# Fitting an antibody to an arsenate reductase-like protein

The starting design is an antibody Fv that rests mainly through its heavy-chain loops on an arsenate reductase-like protein from Oceanithermus.

Target: MPTVNFYCKKTCKSCQKAQRWLDERGVDYRFIDYTKQLPPREVIEAALRERGAGALRKRHRRFKELKDAGPEVWLREVEADPNLLGRPILVWPDGRWVMGFGPDWEDLFA

Starting design: VH: QVQLVQSGAEVKKPGASVKVSCKAFGYTFTFYFMHWVRQAPGQGLEWVGWISGYNGYTNYAQKFQGRVTMTRDTSISTAYMELSRLRSDDTAVYYCARSKSNNPRDLAMDYWGQGTMVTVSS VL: DIQMTQSPSSVSASVGDRVTIACRASQSVSSFLNWYQQRPGKAPQLLIYAASKLQSGVPSRFSGSGSGTDFTLTINSLQPEDFATYYCQQSRSTPFTFGGGTKLEIK

Predicted starting complex, target first:
């Protein structure tokens, strides 16, 4: 299976759970600190358009301010503050992507 | 308006190659996969492969490995499928179809081209 | 490859009837199962994605159900435009295989 890029942050609890989940299943992945290297812009744009405000961290201090701002504003704000972007994010070499960790990851890695 | 417009019908002899184009309108081409699906006369649908609009990665059904090449030109939002060493059982309508997204949960084909008839006969 | 088996291969029904079409996968595809309608001489059109989600613009008389290996497309109160061939397709893993199709004919 091709190496998947795992965009996350070491101090994030959900990221730590996701990383343990990947390790337990022997998934071949590369950890990328997304505060230092964002996912490809096309992935971010696709996620923002597809999920709307659901692509942003709901617990971010500016979420209520930004939730209705729209994809152009969201992209600019994510590029200025990567912590606004929802996490974890998986990106496959072919450009497929998933945002958020949950039980449905069982379906992705059969 | 999402629209996929394919190149015209082709008549080929066994052993030749065919290249079908699929021009995309009304969406950001690089955000989606393009599937290729064929249908022989009176038969069902058969997945040939797909290409990422984002980075050009391809995956082909095993039966086409070594004979099919999918490419894209992002500057004109166009995907191509080339099938070589044609034989009579390659006679089919070839469709391009866009993935609904490039999220693994939403890879259904939500918009289809009109189809390109490829006839292979001696 | 994941094999998709549809049944029946054809069904004859009248306007107003309720029709059920089955699709079985050779291994689990979770909810990564899609349904398409193809009218004669036309390209297929997406009806249902993710097993049960209705594509935009598709009438509510169409519904999908199931998960894992067994899936069903239901058409309530058939209309004249529903006489077509229906295909299931898994999108869990490549190759994204189709079922053999079910032709719905007017009785």
């Amino acid at each position: 299976m091709p190496t998947v890029n795992f965009y996350c942050k070491k101090t994030c609890k959900s990221c730590q759970k996701a990383q343990r989940w990947l390790d337990e299943r022997g998934v071949d992945y590369r950890f990328i600190d997304y505060t230092k290297q964002l996912p490809p812009r096309e992935v971010i744009e696709a996620a923002l358009r597809e999920r709307g405000a659901g692509a942003l961290r709901k617990r971010h201090r500016r979420f209520k301010e930004l939730k209705d701002a729209g994809p152009e504003v969201w992209l600019r704000e994510v590029e200025a503050d990567p912590n606004l972007l929802g996490r974890p994010i998986l990106v496959w070499p072919d450009g497929r992507w998933v945002m958020g960790f949950g039980p449905d990851w069982e379906d992705l890695f059969a | 308006q999402v629209q996929l417009v394919q190149s015209g019908a082709e008549v080929k002899k066994p052993g030749a190659s065919v290249k079908v184009s699929c021009k995309a309108f009304g969406y950001t081409f690089t955000f989606y996969f393009m599937h290729w699906v064929r249908q022989a006369p009176g038969q069902g649908l058969e997945w040939v492969g797909w290409i990422s609009g984002y980075n050009g990665y391809t995956n082909y059904a095993q039966k086409f490995q070594g004979r099919v090449t999918m490419t894209r030109d992002t500057s004109i939002s166009t995907a191509y499928m080339e099938l070589s060493r044609l034989r009579s059982d390659d006679t089919a309508v070839y469709y391009c179809a866009r993935s609904k997204s490039n999220n693994p949960r939403d890879l259904a084909m939500d918009y289809w081209g009109q189809g390109t008839m490829v006839t292979v006969s001696s | 490859d994941i094999q998709m088996t549809q049944s029946p291969s054809s069904v004859s029904a009248s306007v107003g009837d309720r029709v059920t079409i089955a699709c079985r996968a050779s291994q689990s595809v979770s909810s990564f199962l899609n349904w398409y309608q193809q009218r004669p001489g036309k390209a297929p059109q997406l009806l249902i994605y993710a097993a049960s989600k209705l594509q935009s613009g598709v009438p509510s008389r169409f519904s999908g159900s199931g998960s894992g290996t067994d899936f069903t497309l239901t058409i309530n109160s058939l209309q004249p435009e529903d006489f077509a061939t229906y295909y299931c397709q898994q999108s869990r893993s490549t190759p994204f295989t189709f079922g053999g199709g079910t032709k719905l004919e007017i009785k």

Numbering is sequential along each chain, not by an antibody scheme. Heavy-chain CDR-H1 meets the target helix bearing Glu42 and Arg49, CDR-H2 covers the loop at Asp94, and CDR-H3 follows the strand around Trp97. The light chain reaches target Asp107.

All structures and outcomes come from comparing computed predictions, not from measurements. Each design modifies the reference, meaning the best design so far, and its replacements carry forward only if it becomes the new reference.

## Design 1

Problem: With heavy-chain histidine in place of Phe33, serine in place of Asn103 and leucine in place of Pro104, would binding suffer?

Solution: No, predicted binding improves, and this becomes the reference. His33 hydrogen-bonds to target Asp94, and Ser103 settles against target Trp97. Leu104, which has the amide hydrogen that proline lacks, gains a backbone hydrogen bond with Trp97. Any of these may contribute.

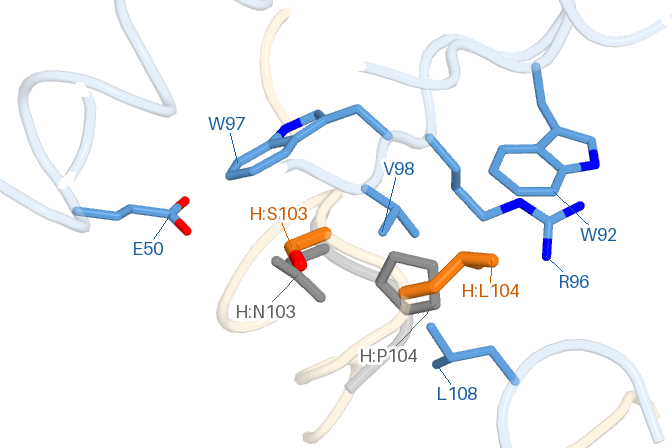
Heavy-chain Leu104 and Ser103 by target Trp92, Arg96 and Trp97, with old side chains gray, new ones orange and target residues blue. Each close-up shows one of several predicted models, with close polar atoms joined by dashes; the text goes by what most predictions agree on, which may be fewer bonds.

## Design 2

Problem: With heavy-chain isoleucine in place of Asn55, lysine in place of Ser103 and tyrosine in place of Leu104, is the binder less sticky?

Solution: Yes, far less in the prediction. No reliable pose emerges to explain why, though isoleucine cannot reproduce asparagine's side-chain hydrogen bonding.

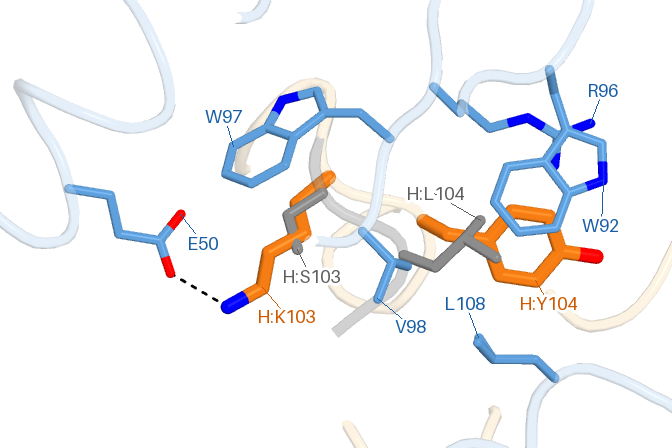
Heavy-chain Tyr104 and Lys103 with target Glu50, Trp92 and Trp97.

## Design 3

Problem: How would you characterise heavy-chain valine in place of Phe31 and tyrosine in place of Trp50, with light-chain tryptophan in place of Phe32?

Solution: Unfavourable: predicted binding suffers. The smaller Val31 loses target Glu45 and Arg49, while Tyr50 trades target Arg96 for a hydrogen bond to Asp94. Trp32 reaches nothing new.

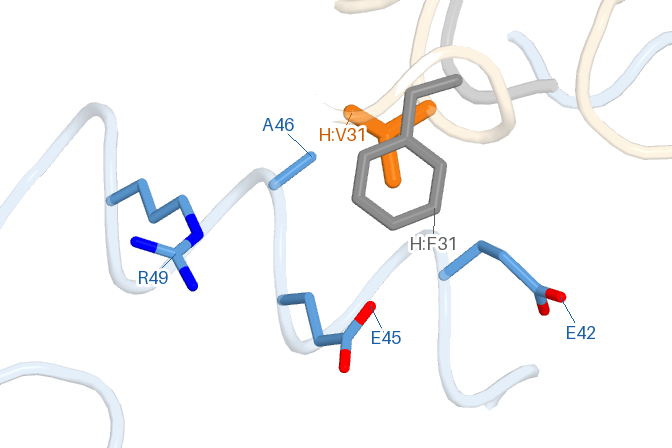
Heavy-chain valine in place of Phe31, with target Glu42, Glu45 and Arg49.

## Design 4

Problem: Do heavy-chain histidine in place of Tyr57 and tyrosine in place of Ser101, with light-chain tyrosine in place of Ser30, raise affinity?

Solution: No, predicted affinity falls sharply, and the placement is uncertain. In the reference, the serines hydrogen-bond to target Glu50 and Asp107 respectively, where tyrosines may be too bulky.

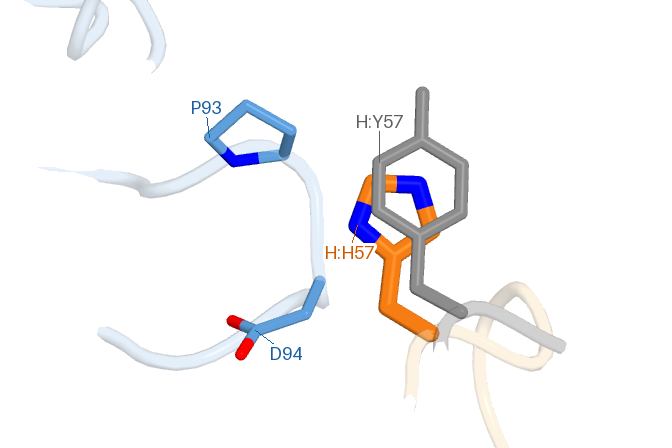
Heavy-chain histidine in place of Tyr57, with target Pro93 and Asp94.

## Design 5

Problem: What is the effect of heavy-chain tyrosine in place of His33 and serine in place of Asn55, with light-chain tyrosine in place of Arg92?

Solution: Negative, and strongly so in the prediction. The original residues hydrogen-bond to target Asp94, Pro93 and Asp107 respectively. Without a dependable pose, the cause stays open.

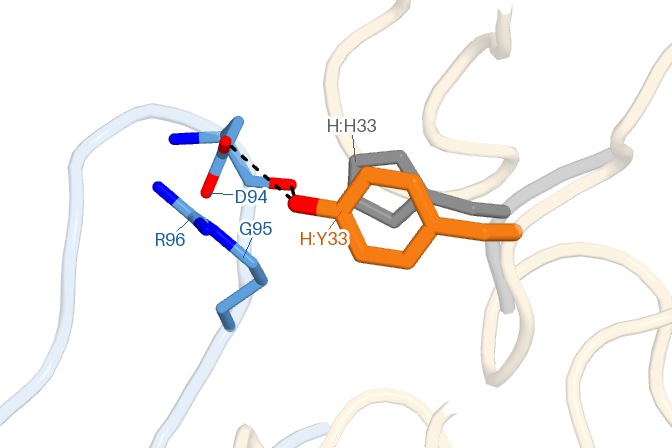
Heavy-chain tyrosine in place of His33, with target Asp94 and Arg96.

## Design 6

Problem: What happens to engagement with heavy-chain tryptophan in place of both His33 and Leu104, and light-chain tyrosine in place of Ser30?

Solution: Much weaker engagement is expected. The rings make contact, but Trp33 loses the hydrogen bond to target Asp94 and Tyr30 the one to target Asp107. Trp104 exchanges target Val98 for Leu108. Bulk seems a poor substitute for polar pairing.

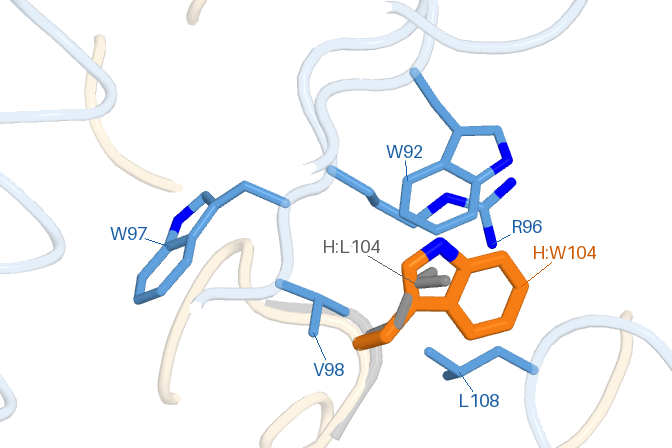
Heavy-chain tryptophan in place of Leu104, with target Trp92, Val98 and Leu108.

## Design 7

Problem: With heavy-chain lysine in place of Phe31 and valine in place of Ser103, plus light-chain arginine in place of Ser30, would binding suffer?

Solution: Yes, predicted binding suffers badly. Positive charges might seem suited to target Glu42, Glu45 and Asp107, but no trustworthy pose results, so contacts cannot explain the loss.

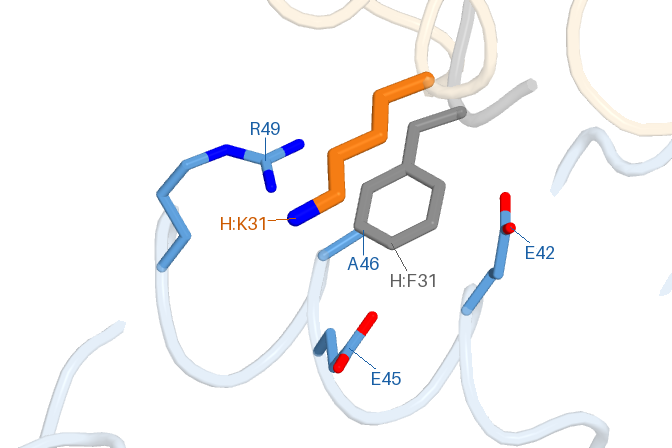
Heavy-chain lysine in place of Phe31, with target Glu42, Glu45 and Arg49.

## Design 8

Problem: With heavy-chain valine in place of Thr30 and phenylalanine in place of Leu104, plus light-chain tyrosine in place of Arg92, is the binder less sticky?

Solution: Yes, much less, as modelled. Val30 and Phe104 gain contact with target Glu42 and Leu108 respectively. However, Tyr92 removes a positive charge beside target Asp107, and heavy-chain contacts around target Asp94 thin out, perhaps outweighing the gains.

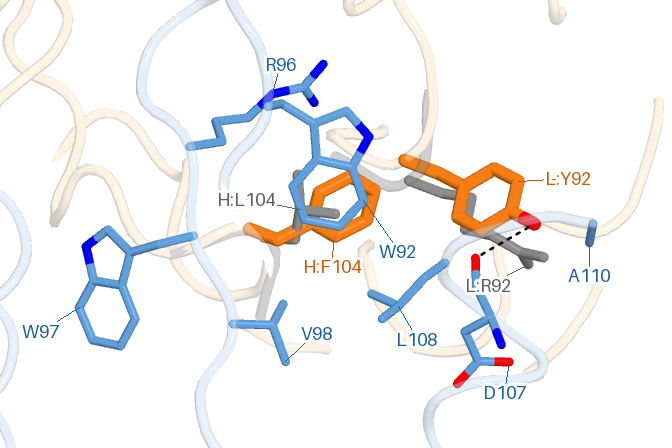
Heavy-chain Phe104 and light-chain Tyr92 with target Trp92, Asp107 and Leu108.

## Design 9

Problem: How would you characterise heavy-chain tyrosine in place of Trp50, isoleucine in place of Asn55 and leucine in place of Arg105?

Solution: Very unfavourable for predicted binding. The pose is unresolved, but leucine cannot form Arg105's salt bridge with target Asp104, a plausible part of the cost.

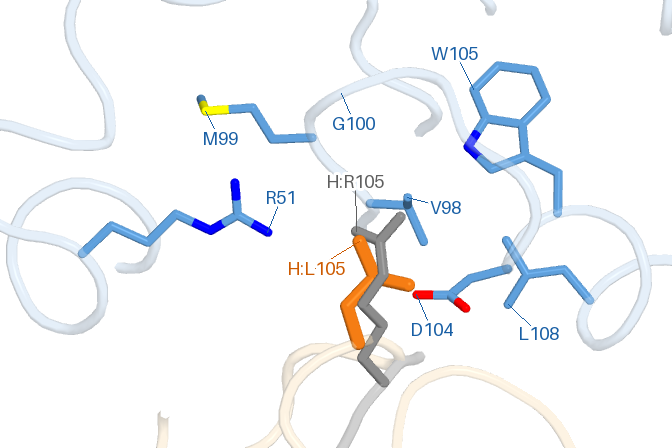
Heavy-chain leucine in place of Arg105, with target Met99, Gly100 and Asp104.

## Design 10

Problem: Do heavy-chain leucine in place of Tyr32, serine in place of Asn55 and phenylalanine in place of Leu104 raise affinity?

Solution: No, computed affinity drops. Leu32 loses the hydrogen bond to target Arg49, and Ser55 the one to target Pro93. Phe104 adds contact with target Leu108, apparently too little to compensate.

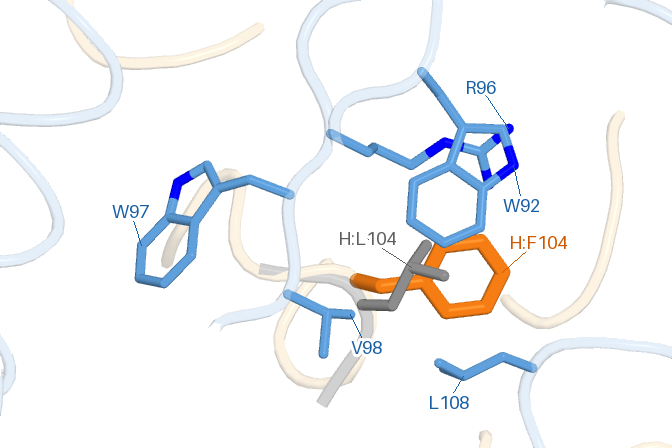
Heavy-chain phenylalanine in place of Leu104, with target Trp92, Val98 and Leu108.

## Design 11

Problem: What is the effect of heavy-chain arginine in place of His33, tyrosine in place of Asn55 and tryptophan in place of Leu107?

Solution: Negative, by a wide predicted margin. The antibody cannot be placed reliably. Larger side chains may crowd the target's Pro93 to Arg96 stretch, and Arg33 could repel target Arg96.

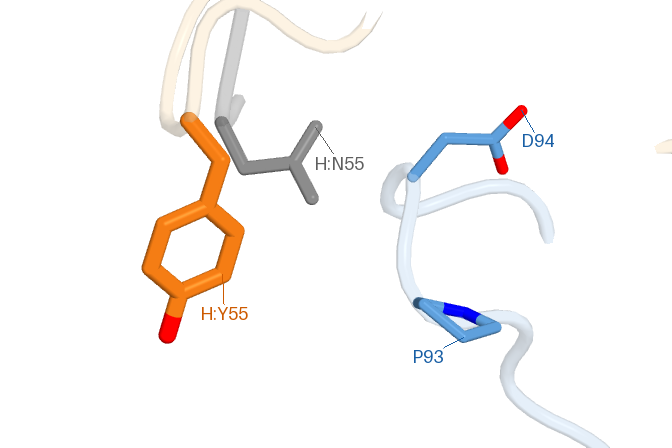
Heavy-chain tyrosine in place of Asn55, laid onto the reference pose by target Pro93 and Asp94.

## Design 12

Problem: What happens to engagement with heavy-chain alanine in place of Tyr54 and glycine in place of Ser99, plus light-chain leucine in place of Phe32?

Solution: Stronger engagement is expected, making this the reference. Ala54 keeps only target Glu42, Leu32 just grazes target Leu108, and position 99 still has no lasting contact. Heavy-chain Trp50 gains target Asp94, but the mostly shrinking contacts do not explain the improvement.

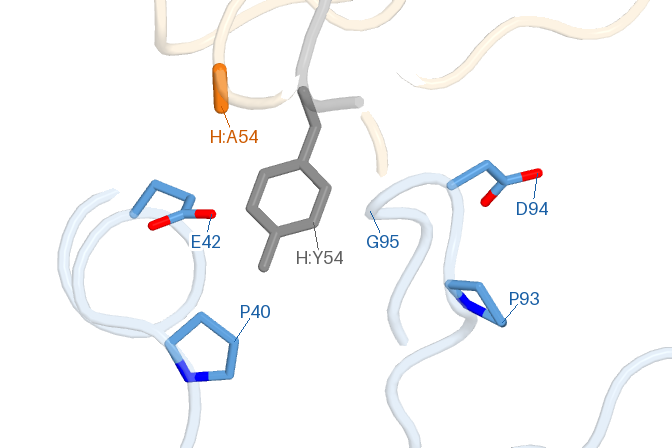
Heavy-chain alanine in place of Tyr54, with target Pro40, Glu42 and Asp94.

## Design 13

Problem: With heavy-chain glutamine in place of Phe31, glycine in place of Tyr57 and phenylalanine in place of Leu104, would binding suffer?

Solution: Yes, predicted binding suffers greatly. Gly57 removes the ring covering target Pro93 and Asp94, Phe104 loses target Trp92, and heavy-chain Arg105 loses its hydrogen bonds to the target backbone. Gains, including Gln31's hydrogen bond to target Arg49, seem insufficient.

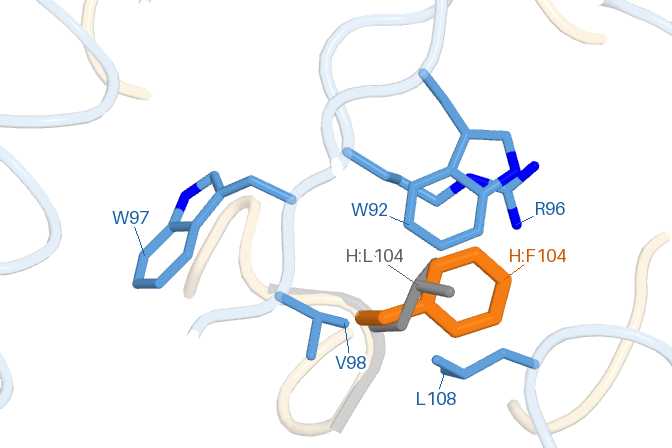
Heavy-chain phenylalanine in place of Leu104, with target Trp92, Arg96 and Val98.

## Design 14

Problem: With heavy-chain glycine in place of Asn102 and asparagine in place of Ser103, plus light-chain lysine in place of Arg92, is the binder less sticky?

Solution: No, it is predicted to be about equally sticky, so the reference stays. Gly102 keeps the backbone bond to target Trp97, which needs no side chain. Asn103 adds a hydrogen bond to target Glu50, while Lys92 holds target Asp107 but releases Ala110.

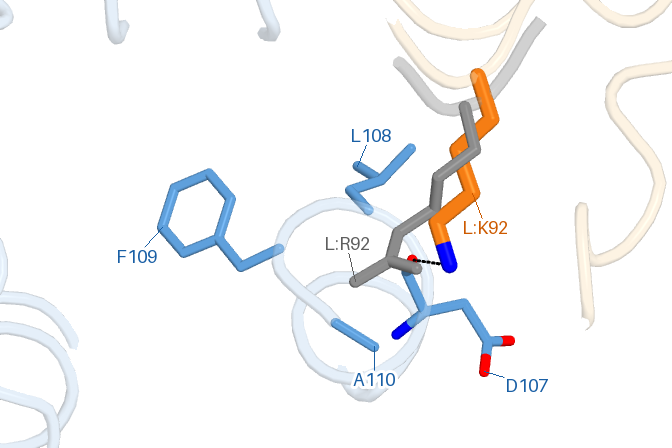
Light-chain lysine in place of Arg92, with target Asp107 and Ala110.

## Design 15

Problem: How would you characterise heavy-chain serine in place of Asn55 and asparagine in place of Leu107, with light-chain serine in place of Thr94?

Solution: Very unfavourable for modelled binding. Ser55, perhaps too short, loses the hydrogen bond to target Pro93. The other positions had little or no target contact, though they may support loop shape.

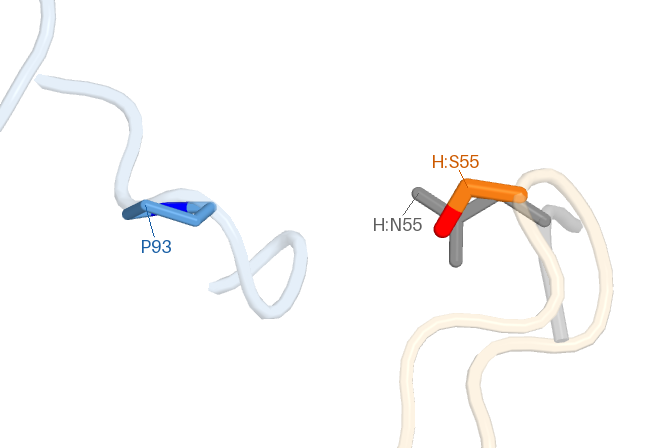
Heavy-chain serine in place of Asn55, with target Pro93.

## Design 16

Problem: Do heavy-chain alanine in place of Ser52, proline in place of Gly53 and serine in place of Asp106 raise affinity?

Solution: Yes, predicted affinity improves, and this becomes the reference. Contacts offer no explanation: position 52 still only brushes target Asp94, and the others make no stable contact. Proline may stiffen CDR-H2, and shedding a negative charge may suit this acidic surface.

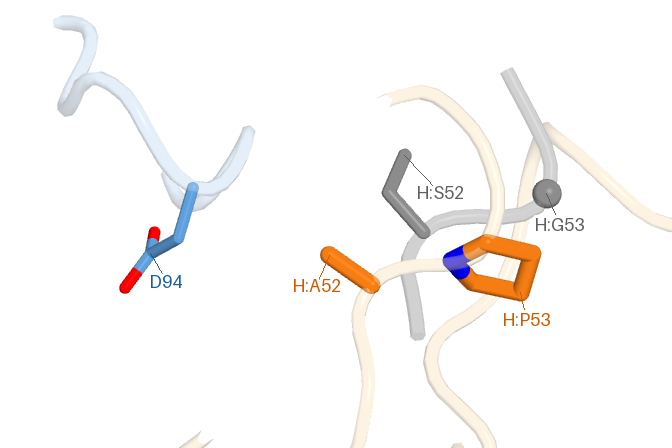
Heavy-chain Ala52 and Pro53 with target Asp94.

## Design 17

Problem: What is the effect of heavy-chain aspartate in place of Asn102, asparagine in place of Leu104 and glutamate in place of Arg105?

Solution: Negative, with a large predicted loss and no settled pose. Glu105 may repel target Asp104, formerly a salt-bridge partner, and polar Asn104 probably suits target Trp92 and Leu108 poorly.

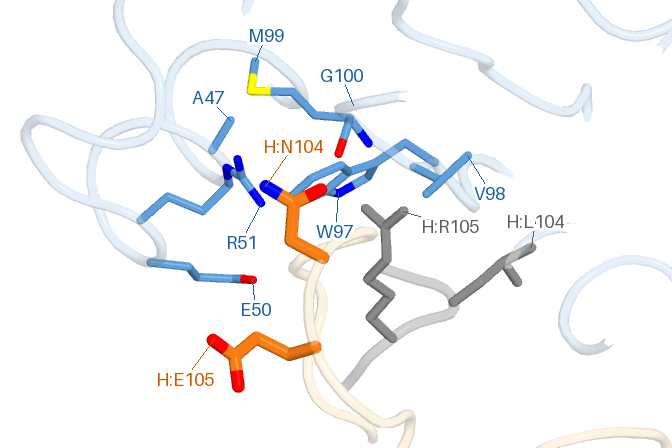
Heavy-chain Glu105 and Asn104, laid onto the reference pose by target Glu50, Arg51 and Trp97.

## Design 18

Problem: What happens to engagement with heavy-chain leucine in place of His33, asparagine in place of Ser103 and proline in place of Leu104?

Solution: Far weaker engagement is expected. Asn103 still touches target Trp97, but Pro104 cannot donate a backbone hydrogen bond to it and also loses target Trp92. Leu33 gives up the hydrogen bond to target Asp94.

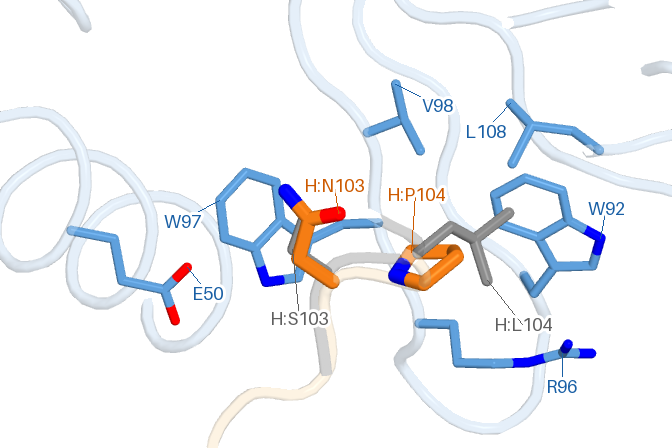
Heavy-chain Pro104 and Asn103 with target Trp92, Arg96 and Trp97.

## What the target wants

Design 16 is the best overall, with a confidently modelled interface and far better predicted binding than the start. It combines the replacements of designs 1, 12 and 16.

Final design: VH: QVQLVQSGAEVKKPGASVKVSCKAFGYTFTFYHMHWVRQAPGQGLEWVGWIAPANGYTNYAQKFQGRVTMTRDTSISTAYMELSRLRSDDTAVYYCARGKSNSLRSLAMDYWGQGTMVTVSS VL: DIQMTQSPSSVSASVGDRVTIACRASQSVSSLLNWYQQRPGKAPQLLIYAASKLQSGVPSRFSGSGSGTDFTLTINSLQPEDFATYYCQQSRSTPFTFGGGTKLEIK

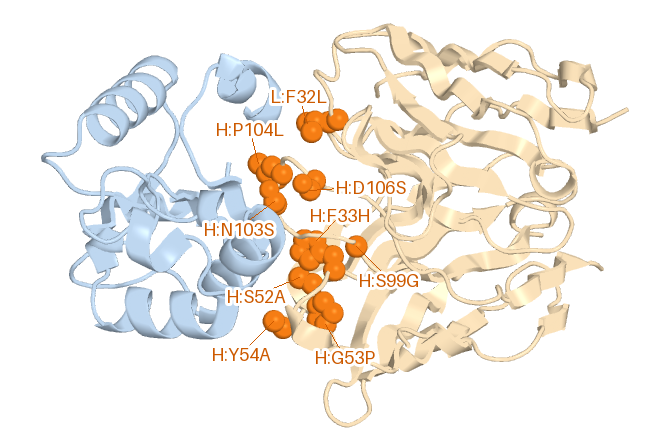
The final complex, with the target pale blue, the binder pale orange and side chains that differ from the start as orange spheres.

Because replacements come in groups, individual preferences are inferred. The predictions favour a heavy-chain CDR-H3 whose backbone pairs with target Trp97 at positions 102 and 104. Leucine at 104 fits against target Trp92 and Leu108, arginine at 105 pairs with target Asp104, and serine at 101 bonds to target Glu50.

Around target Pro93 and Asp94, they favour hydrogen bonds from heavy-chain His33 and Asn55, flanked by the rings of Trp50 and Tyr57. Heavy-chain Tyr32 bonds to target Arg49, while target Asp107 suits a small polar residue at light-chain 30 and a positive one at 92.

The predictions disfavour designs that put aromatics, asparagine or proline at heavy-chain 104, replace heavy-chain Asn55 or Arg105, or trade hydrogen bonds for bulk.